# A minibinder against an archaeal cytidylate kinase

The starting design is a helical minibinder of 75 residues, set against cytidylate kinase from a Nanoarchaeota archaeon. Every structure and binding effect described here comes from computation, and none has been measured.

Target sequence: MQISICGTPGSGKSTVAKILAKKLGYKYYSVGGLRRQMAEKKGLTILEFNQLKEDTDTEFDSRQKQIGEKEDNFVIEGRLSFHFVPKSIKLFFKTDMEKAAERVFRDQRDSEKRYSSVVEAMKEMQERMDNDKKRYMQRYGLDPYREMQFDYVIDTTSLTIEEVADKAMKIIRWESGKKTD

Starting binder: MRLTRAQRRQLAAFFRRYGAELLLALHDAVQAGRREEYAAYVAENRMLPDDGDRLVRNIINFDSPEELAEALRER

In silico complex, binder last:
């Protein structure tokens, strides 16, 4: 089975995606992780890599399509993975914006500390989502946060990471049974 | 857990077409993972295939009929 995971910032999608891959014995792919790996191979920071003149988005779009065409039994996490991996079961994790901002503010590392308050984190997260919508609408004609594009939406606002993983596993088991029916 | 506006609309259409008793029976079968019972309800009620898929997407995340009923009452 192929599983794609998207979600709003702070929804826990990366952590849950890793848990699901481990529980299933599946490969785990992260588009963000793939971009960081590429930057490292070139001896660049992720910021420097993202500022290169060459079109790195086309490379990562093609990589996702190739994974979806040639591989099975994986979890892929990426904002547009639902689109580039069309055979995947498409999960979307959402969280109330204030709750997500609380999580991001609480969990920021000292070396990456950007926010002095939850309100500041919330404003930055909203601006990032708005910029993503504009960018992806311009490049692909897609809003990555439109929930109707996904097969299942899980509201994580009041759930622990383990509870979210348990709900996602229920969905996955249900979808696995459809293949045998 | 909350239903989106789109999910509410789809469930309302399901209620109008098939009734609430079928919704609760299907929810119970889905929660228990009883796919043969689910398939029997679908066949017995001559459900459209797409209606079953939409139903599961809307309800699988509610652990009990009480949670589902409460979510349907919220606005």

The binder's Val30, Arg35, Tyr38 and Val56, from helices 2 to 4, gather around the target's Trp174. Further along helix 4, Arg57 pairs with target Asp151, and Ile60 lies between a target strand and the helix bearing Trp174. In the following loop, binder Asp63 meets target Lys167 and Lys170. Each design is built on the current lead, the best so far, and compared with it.

## Helix 4 and the N-terminal region

Problem: Binder Ala29, in helix 2, grazes target Trp174, while Arg57 rests against target Asp151 and Tyr152 and forms a salt bridge with the aspartate. Is A29M with R57K worth making?

Solution: Probably, yes. A gain in binding is predicted, and this becomes the current lead. Met29 and Lys57 touch much what their predecessors did. Elsewhere, binder Arg2 settles against target Asp155, and binder Asp53 loses its salt bridge to Lys178. These contacts do not clearly explain the gain.

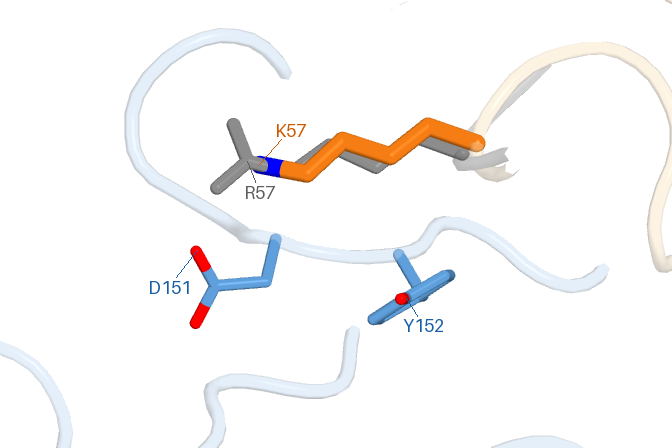
R57K beside target Asp151 and Tyr152, with the old side chain gray, the new one orange and target residues blue. These views use one predicted model apiece and draw its polar contacts as dashes; a bond that most other predictions lack is treated as absent in the text.

Problem: Binder Ala6, in helix 1, has no lasting contact with the target, and Lys57 pairs with Asp151. Would A6Y with K57R hurt binding?

Solution: No, it should help a great deal, and both changes are carried forward. Tyr6 lies against the target's helical Glu147 and Met148. The restored Arg57 adds a hydrogen bond to the Asp151 backbone, and Arg2 gains a salt bridge to Asp155. The ring's extra surface and arginine's richer hydrogen bonding may both contribute.

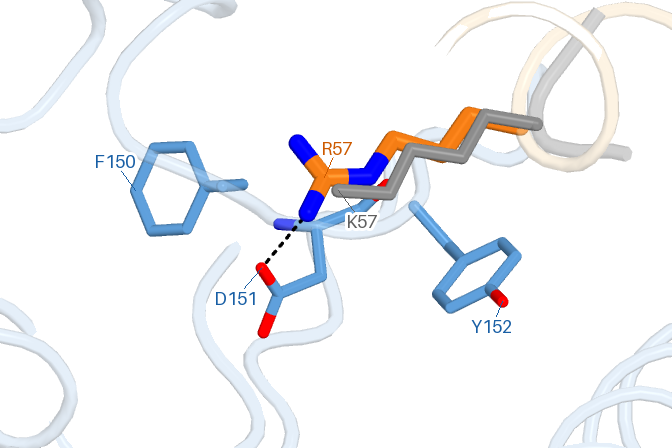
K57R beside target Phe150, Asp151 and Tyr152.

Problem: Binder Arg2, in the N-terminal loop, forms salt bridges with target Asp96 and Asp155 and leans on Thr157. Tyr38, in helix 3, sits against Trp174. Does R2K with Y38V leave binding better or worse?

Solution: Far worse, by prediction, so the current lead stays. No reliable bound arrangement emerges. Lysine may span the aspartates less well than arginine, and valine offers Trp174 less surface, but the blame cannot be divided.

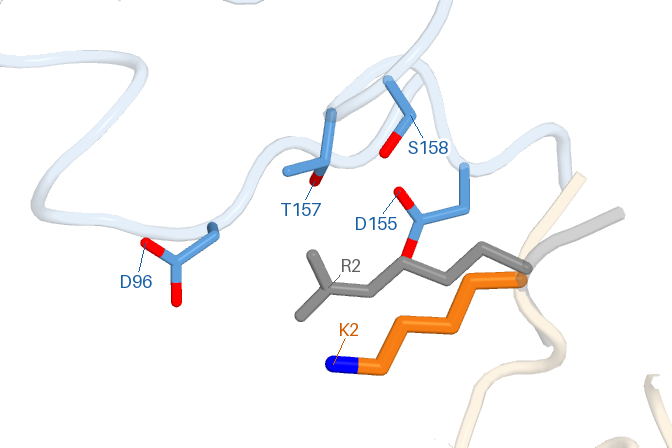
R2K near target Asp96, Asp155 and Thr157.

## Around Lys170 and Trp174

Problem: Binder Tyr38 contacts Trp174, and Asp63 forms salt bridges with target Lys167 and Lys170. How does Y38F with D63N look for binding?

Solution: Poor; modelled binding deteriorates, and the pair is dropped. Phe38 still meets Trp174, but Asn63 manages only a hydrogen bond to Lys167. Although Arg2 gains a hydrogen bond to Thr157, losing the negative charge beside the lysines is a plausible cost. The missing tyrosine hydroxyl could also matter.

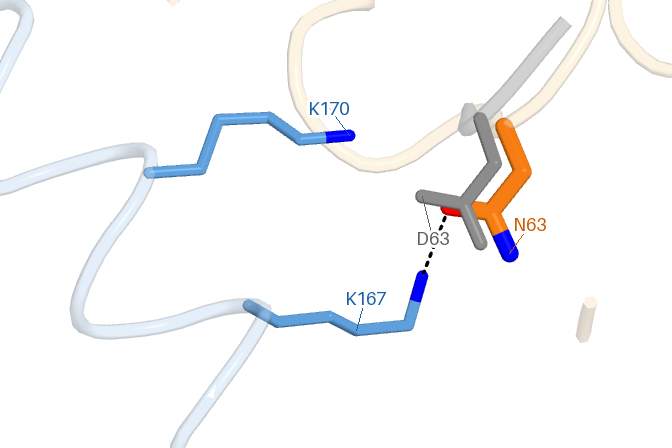
D63N beside target Lys167 and Lys170.

Problem: Binder Asp28, in helix 2, makes no persistent contact with the target. Does D28A favor or disfavor binding?

Solution: It is predicted to do neither, and is not kept. Ala28 is also out of contact, which probably explains the indifference.

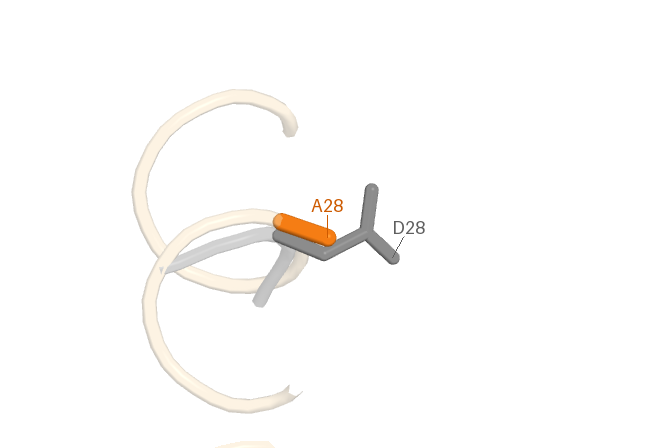
D28A, with no target residue near enough to draw.

Problem: Binder Arg2 bridges Asp96 and Asp155, while Ile60 nestles among target Tyr152, Lys170, Ile171 and Trp174. Before R2H with I60Y goes on the order sheet, does it hurt binding?

Solution: Yes, predicted binding suffers badly, and the current lead stands. His2 merely brushes target Lys94. Tyr60 hydrogen-bonds to the Lys167 backbone and keeps Lys170 and Ile171, but leaves Tyr152 and Trp174. Binder Thr4 and Tyr6 let go of Glu147, and Gln7 of Val153, though Asp53 regains Lys178. A shorter, mostly neutral histidine and an oversized ring could each disturb the fit.

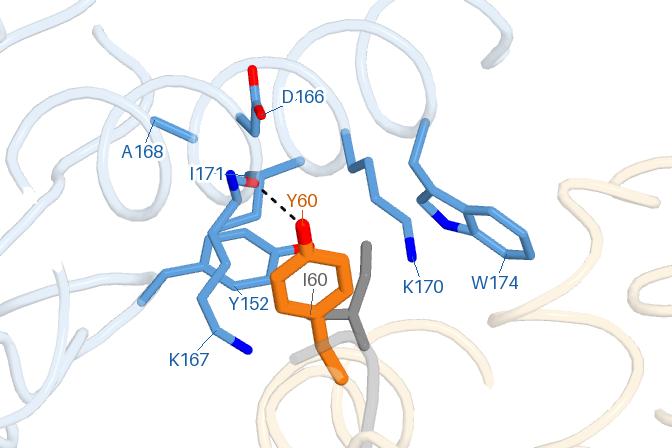
I60Y among target Tyr152, Lys167, Lys170, Ile171 and Trp174.

Problem: Binder Val56, in helix 4, rests on Trp174. Is V56L worth a try?

Solution: Probably not; binding is predicted to fall, so valine stays. Leu56 still touches Trp174, and the backbones of binder Ile60 and Phe62 gain hydrogen bonds to Lys170. The contacts do not explain the decline, though the larger side chain may fit awkwardly.

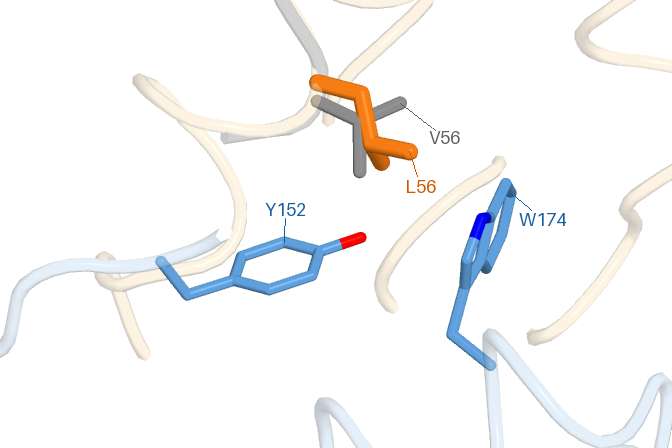
V56L beside target Tyr152 and Trp174.

Problem: Binder Asn61, at the end of helix 4, hydrogen-bonds to the backbone of target Val153 and, through its own backbone, to Lys167. Would N61L hurt binding?

Solution: No, it is expected to help, and it joins the current lead. Leu61 gives up the Val153 bond but keeps the one to Lys167. Binder Met1 now touches Lys167, Tyr6 slips off Glu147, and the Ile60 and Phe62 backbones bond to Lys170. Those Lys170 bonds also appear with V56L, so they cannot be the whole explanation. Leucine may suit the nonpolar surroundings near target Ile154 and Ile171.

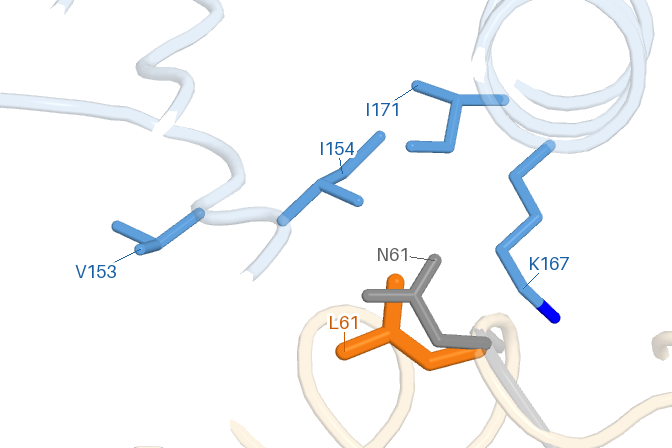
N61L near target Val153, Ile154, Lys167 and Ile171.

## The binder's loops and flanking helices

Problem: Binder Arg46 sits in a loop, without steady contact with the target. Does R46G leave binding better or worse?

Solution: Neither; computed binding looks about equal, and Arg46 remains. Gly46 makes no contact either, and the loop seems to tolerate the extra flexibility.

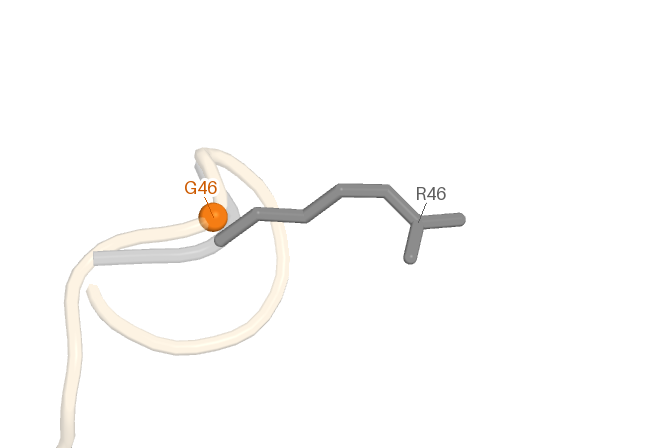
R46G, with no target residue close enough to show.

Problem: Binder Leu68 and Ala69, in helix 5, have no sustained contact with the target. How does L68A with A69E look?

Solution: Very poor; predicted binding drops sharply, and neither change is kept. The new residues also stay off the target, yet Phe62 loses its backbone bond to Lys170 while Leu61 comes against Ile154. The effect is presumably indirect. Removing leucine's bulk or adding a charge may unsettle the binder's own fold.

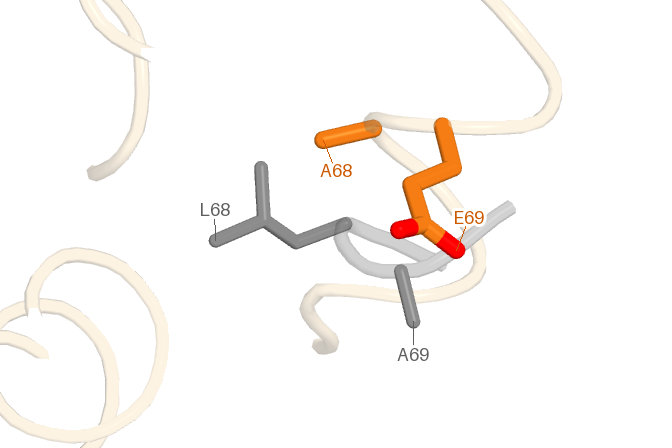
L68A and A69E, with no target residue within drawing range.

Problem: Binder Gln7, in helix 1, hydrogen-bonds to the Val153 backbone, and the loop residue Arg34 skims target Trp174 and Lys179. Does Q7N with R34L favor or disfavor binding?

Solution: Neither, according to the prediction, so the current lead holds. Asn7 preserves the hydrogen bond, and Leu34 only skims Trp174. Thr4 picks up contact with Lys94, and Tyr6 with Glu147. The shorter amide seems able to do the same job.

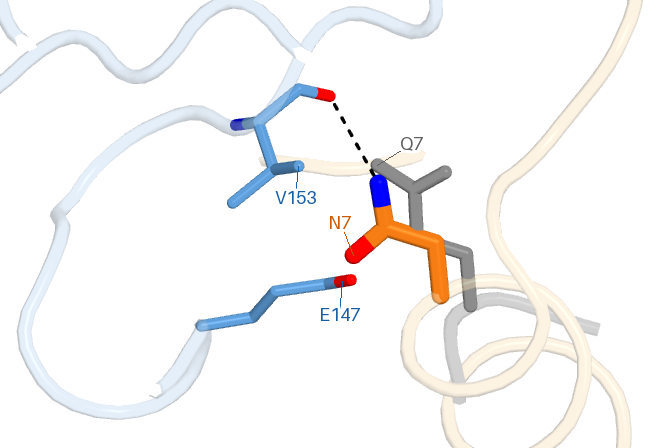
Q7N beside target Glu147 and Val153.

Problem: Binder Gln7 bonds to Val153, while Asp28 lies clear of the target. Before ordering Q7N with D28A, should we expect harm to binding?

Solution: No, the pair is predicted to be essentially neutral, and it is set aside. Asn7 again holds Val153, the same Thr4 and Tyr6 contacts appear, and Ala28 touches nothing on the target. This supports the idea that either amide serves at position 7.

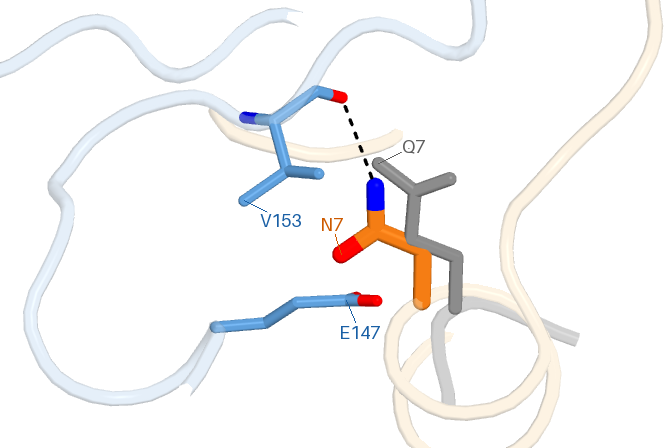
Q7N, from the design also carrying D28A, near target Glu147 and Val153.

## The target's aspartates and the Trp174 helix

Problem: Binder Arg2 pairs with Asp96 and Asp155, and the Leu61 backbone bonds to Lys167. Is R2A with L61R worthwhile?

Solution: Probably not; a steep fall in binding is predicted, and both are discarded. The complex has no dependable pose. Alanine cannot form salt bridges, and Arg61 would bring positive charge close to Lys167, so either could be responsible.

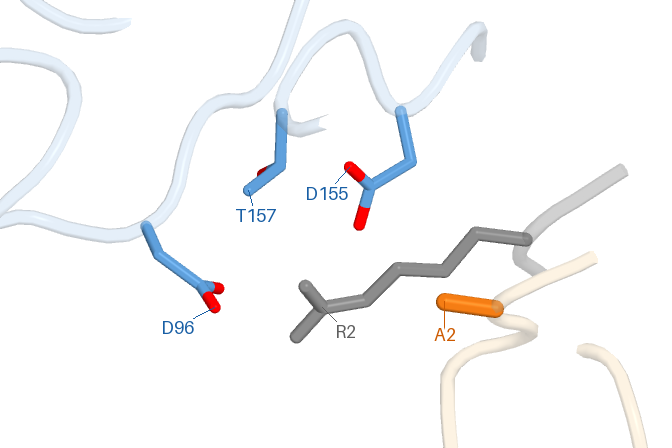
R2A, with the variant laid onto the earlier design's pose, near target Asp96, Asp155 and Thr157.

Problem: Binder Arg57 engages both the side chain and backbone of Asp151 and lies against Tyr152. Would R57Y hurt binding?

Solution: Yes, it is predicted to hurt severely, so arginine stays. Tyr57 keeps Tyr152 but loses all contact with Asp151. Since lysine also holds that aspartate, positive charge appears to be what this position needs.

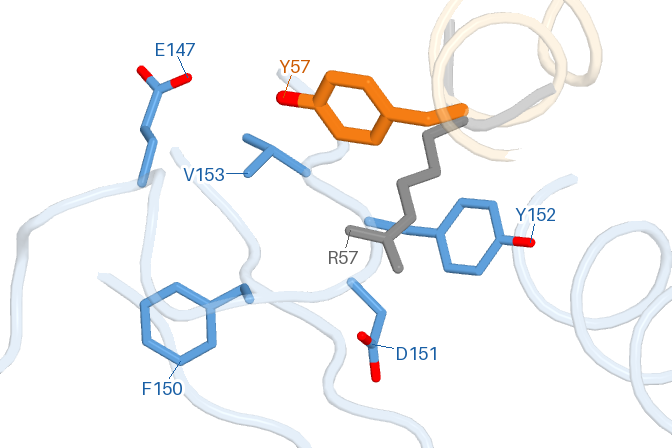
R57Y beside target Glu147, Asp151 and Tyr152.

Problem: Binder Val30, in helix 2, and Tyr38 both press against Trp174. Does V30A with Y38L leave binding better or worse?

Solution: Worse, as modelled, and the pair is left behind. Both smaller residues still reach Trp174, but Ile60 leaves Ile171 and the backbone bonds to Lys170 disappear. Fresh contacts, Tyr6 with Glu147, Gln7 with Val153 and Arg57 with Glu175, do not compensate. Less bulk around the tryptophan may let the binder shift.

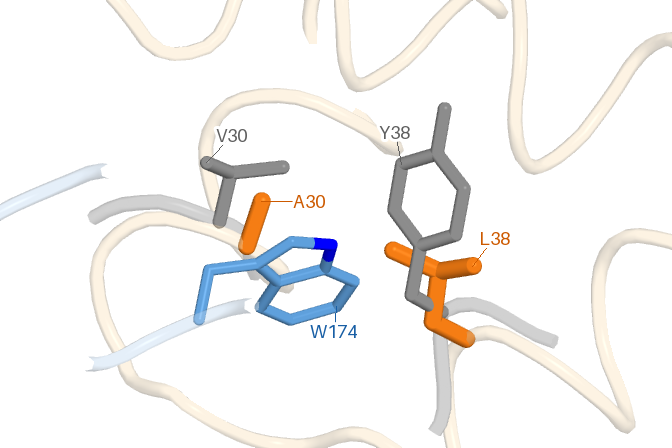
V30A and Y38L around target Trp174.

Problem: Binder Ala32, in helix 2, has no stable target contact. Arg35, in helix 3, lies on Trp174 and hydrogen-bonds to its backbone. How does A32V with R35K look?

Solution: Unremarkable, with predicted binding about unchanged, so neither is adopted. Val32 grazes target Lys179 and Thr180. Lys35 keeps the Trp174 contacts and also bonds to the Glu175 backbone, suggesting that either long, basic side chain can serve.

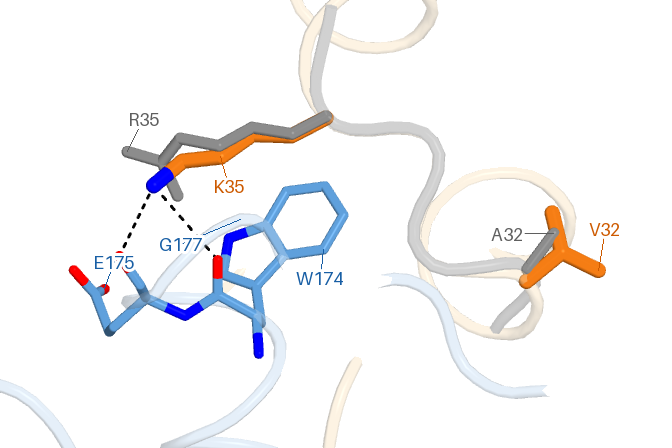
R35K and A32V near target Trp174, Glu175 and Gly177.

Problem: Binder Ile60 fits against Tyr152, Lys170, Ile171 and Trp174, with its backbone bonded to Lys170. Does I60Q favor or disfavor binding?

Solution: It strongly disfavors predicted binding, and isoleucine stays. Gln60 retains only Ile171 and Trp174, and Phe62 also loses its bond to Lys170. A polar amide probably fills this largely nonpolar groove poorly.

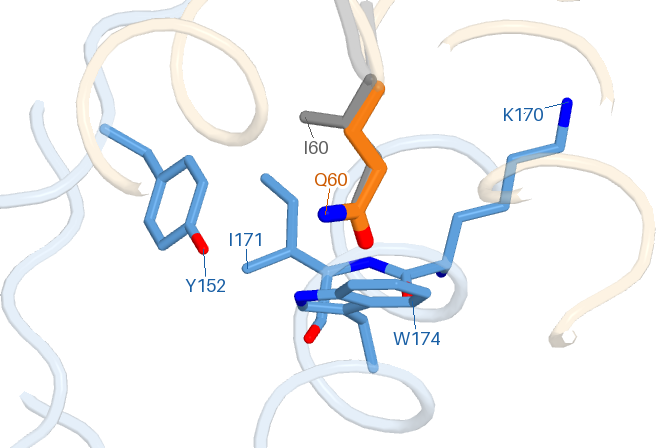
I60Q among target Tyr152, Lys170, Ile171 and Trp174.

## What this target wants from a binder

The best design is the one produced by N61L. It differs from the start by A6Y, A29M and N61L, with position 57 back at arginine. Its modelled interface is confident, and it is predicted to bind far better than the starting design.

Final binder: MRLTRYQRRQLAAFFRRYGAELLLALHDMVQAGRREEYAAYVAENRMLPDDGDRLVRNIILFDSPEELAEALRER

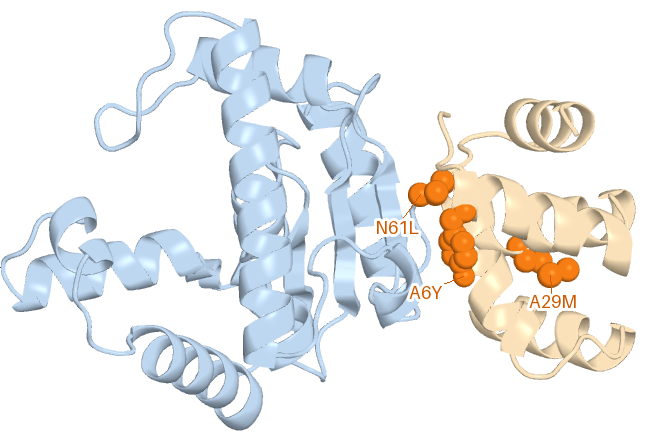
The whole final complex, with the target pale blue, the binder pale orange and side chains that differ from the start as orange spheres.

The predictions favor a compact hydrophobic center with complementary charges around it. Single changes give the clearest support: isoleucine over glutamine at binder position 60, valine over leucine at 56, leucine over asparagine at 61, and arginine over tyrosine at 57, facing target Asp151.

Paired changes give more tentative support to Arg2 against the target's Asp96 and Asp155, Asp63 against its Lys167 and Lys170, Tyr6 against its Met148, and Val30 and Tyr38 around its Trp174. Either amide appears acceptable at binder position 7 and either arginine or lysine at 35, while 28 and 46 seem tolerant.

The predictions argue against removing the paired charges, shrinking the side chains around Trp174, or putting a polar or bulky residue at 60. They also argue against assuming that residues away from the target, such as the binder's Leu68 and Ala69, are free to change.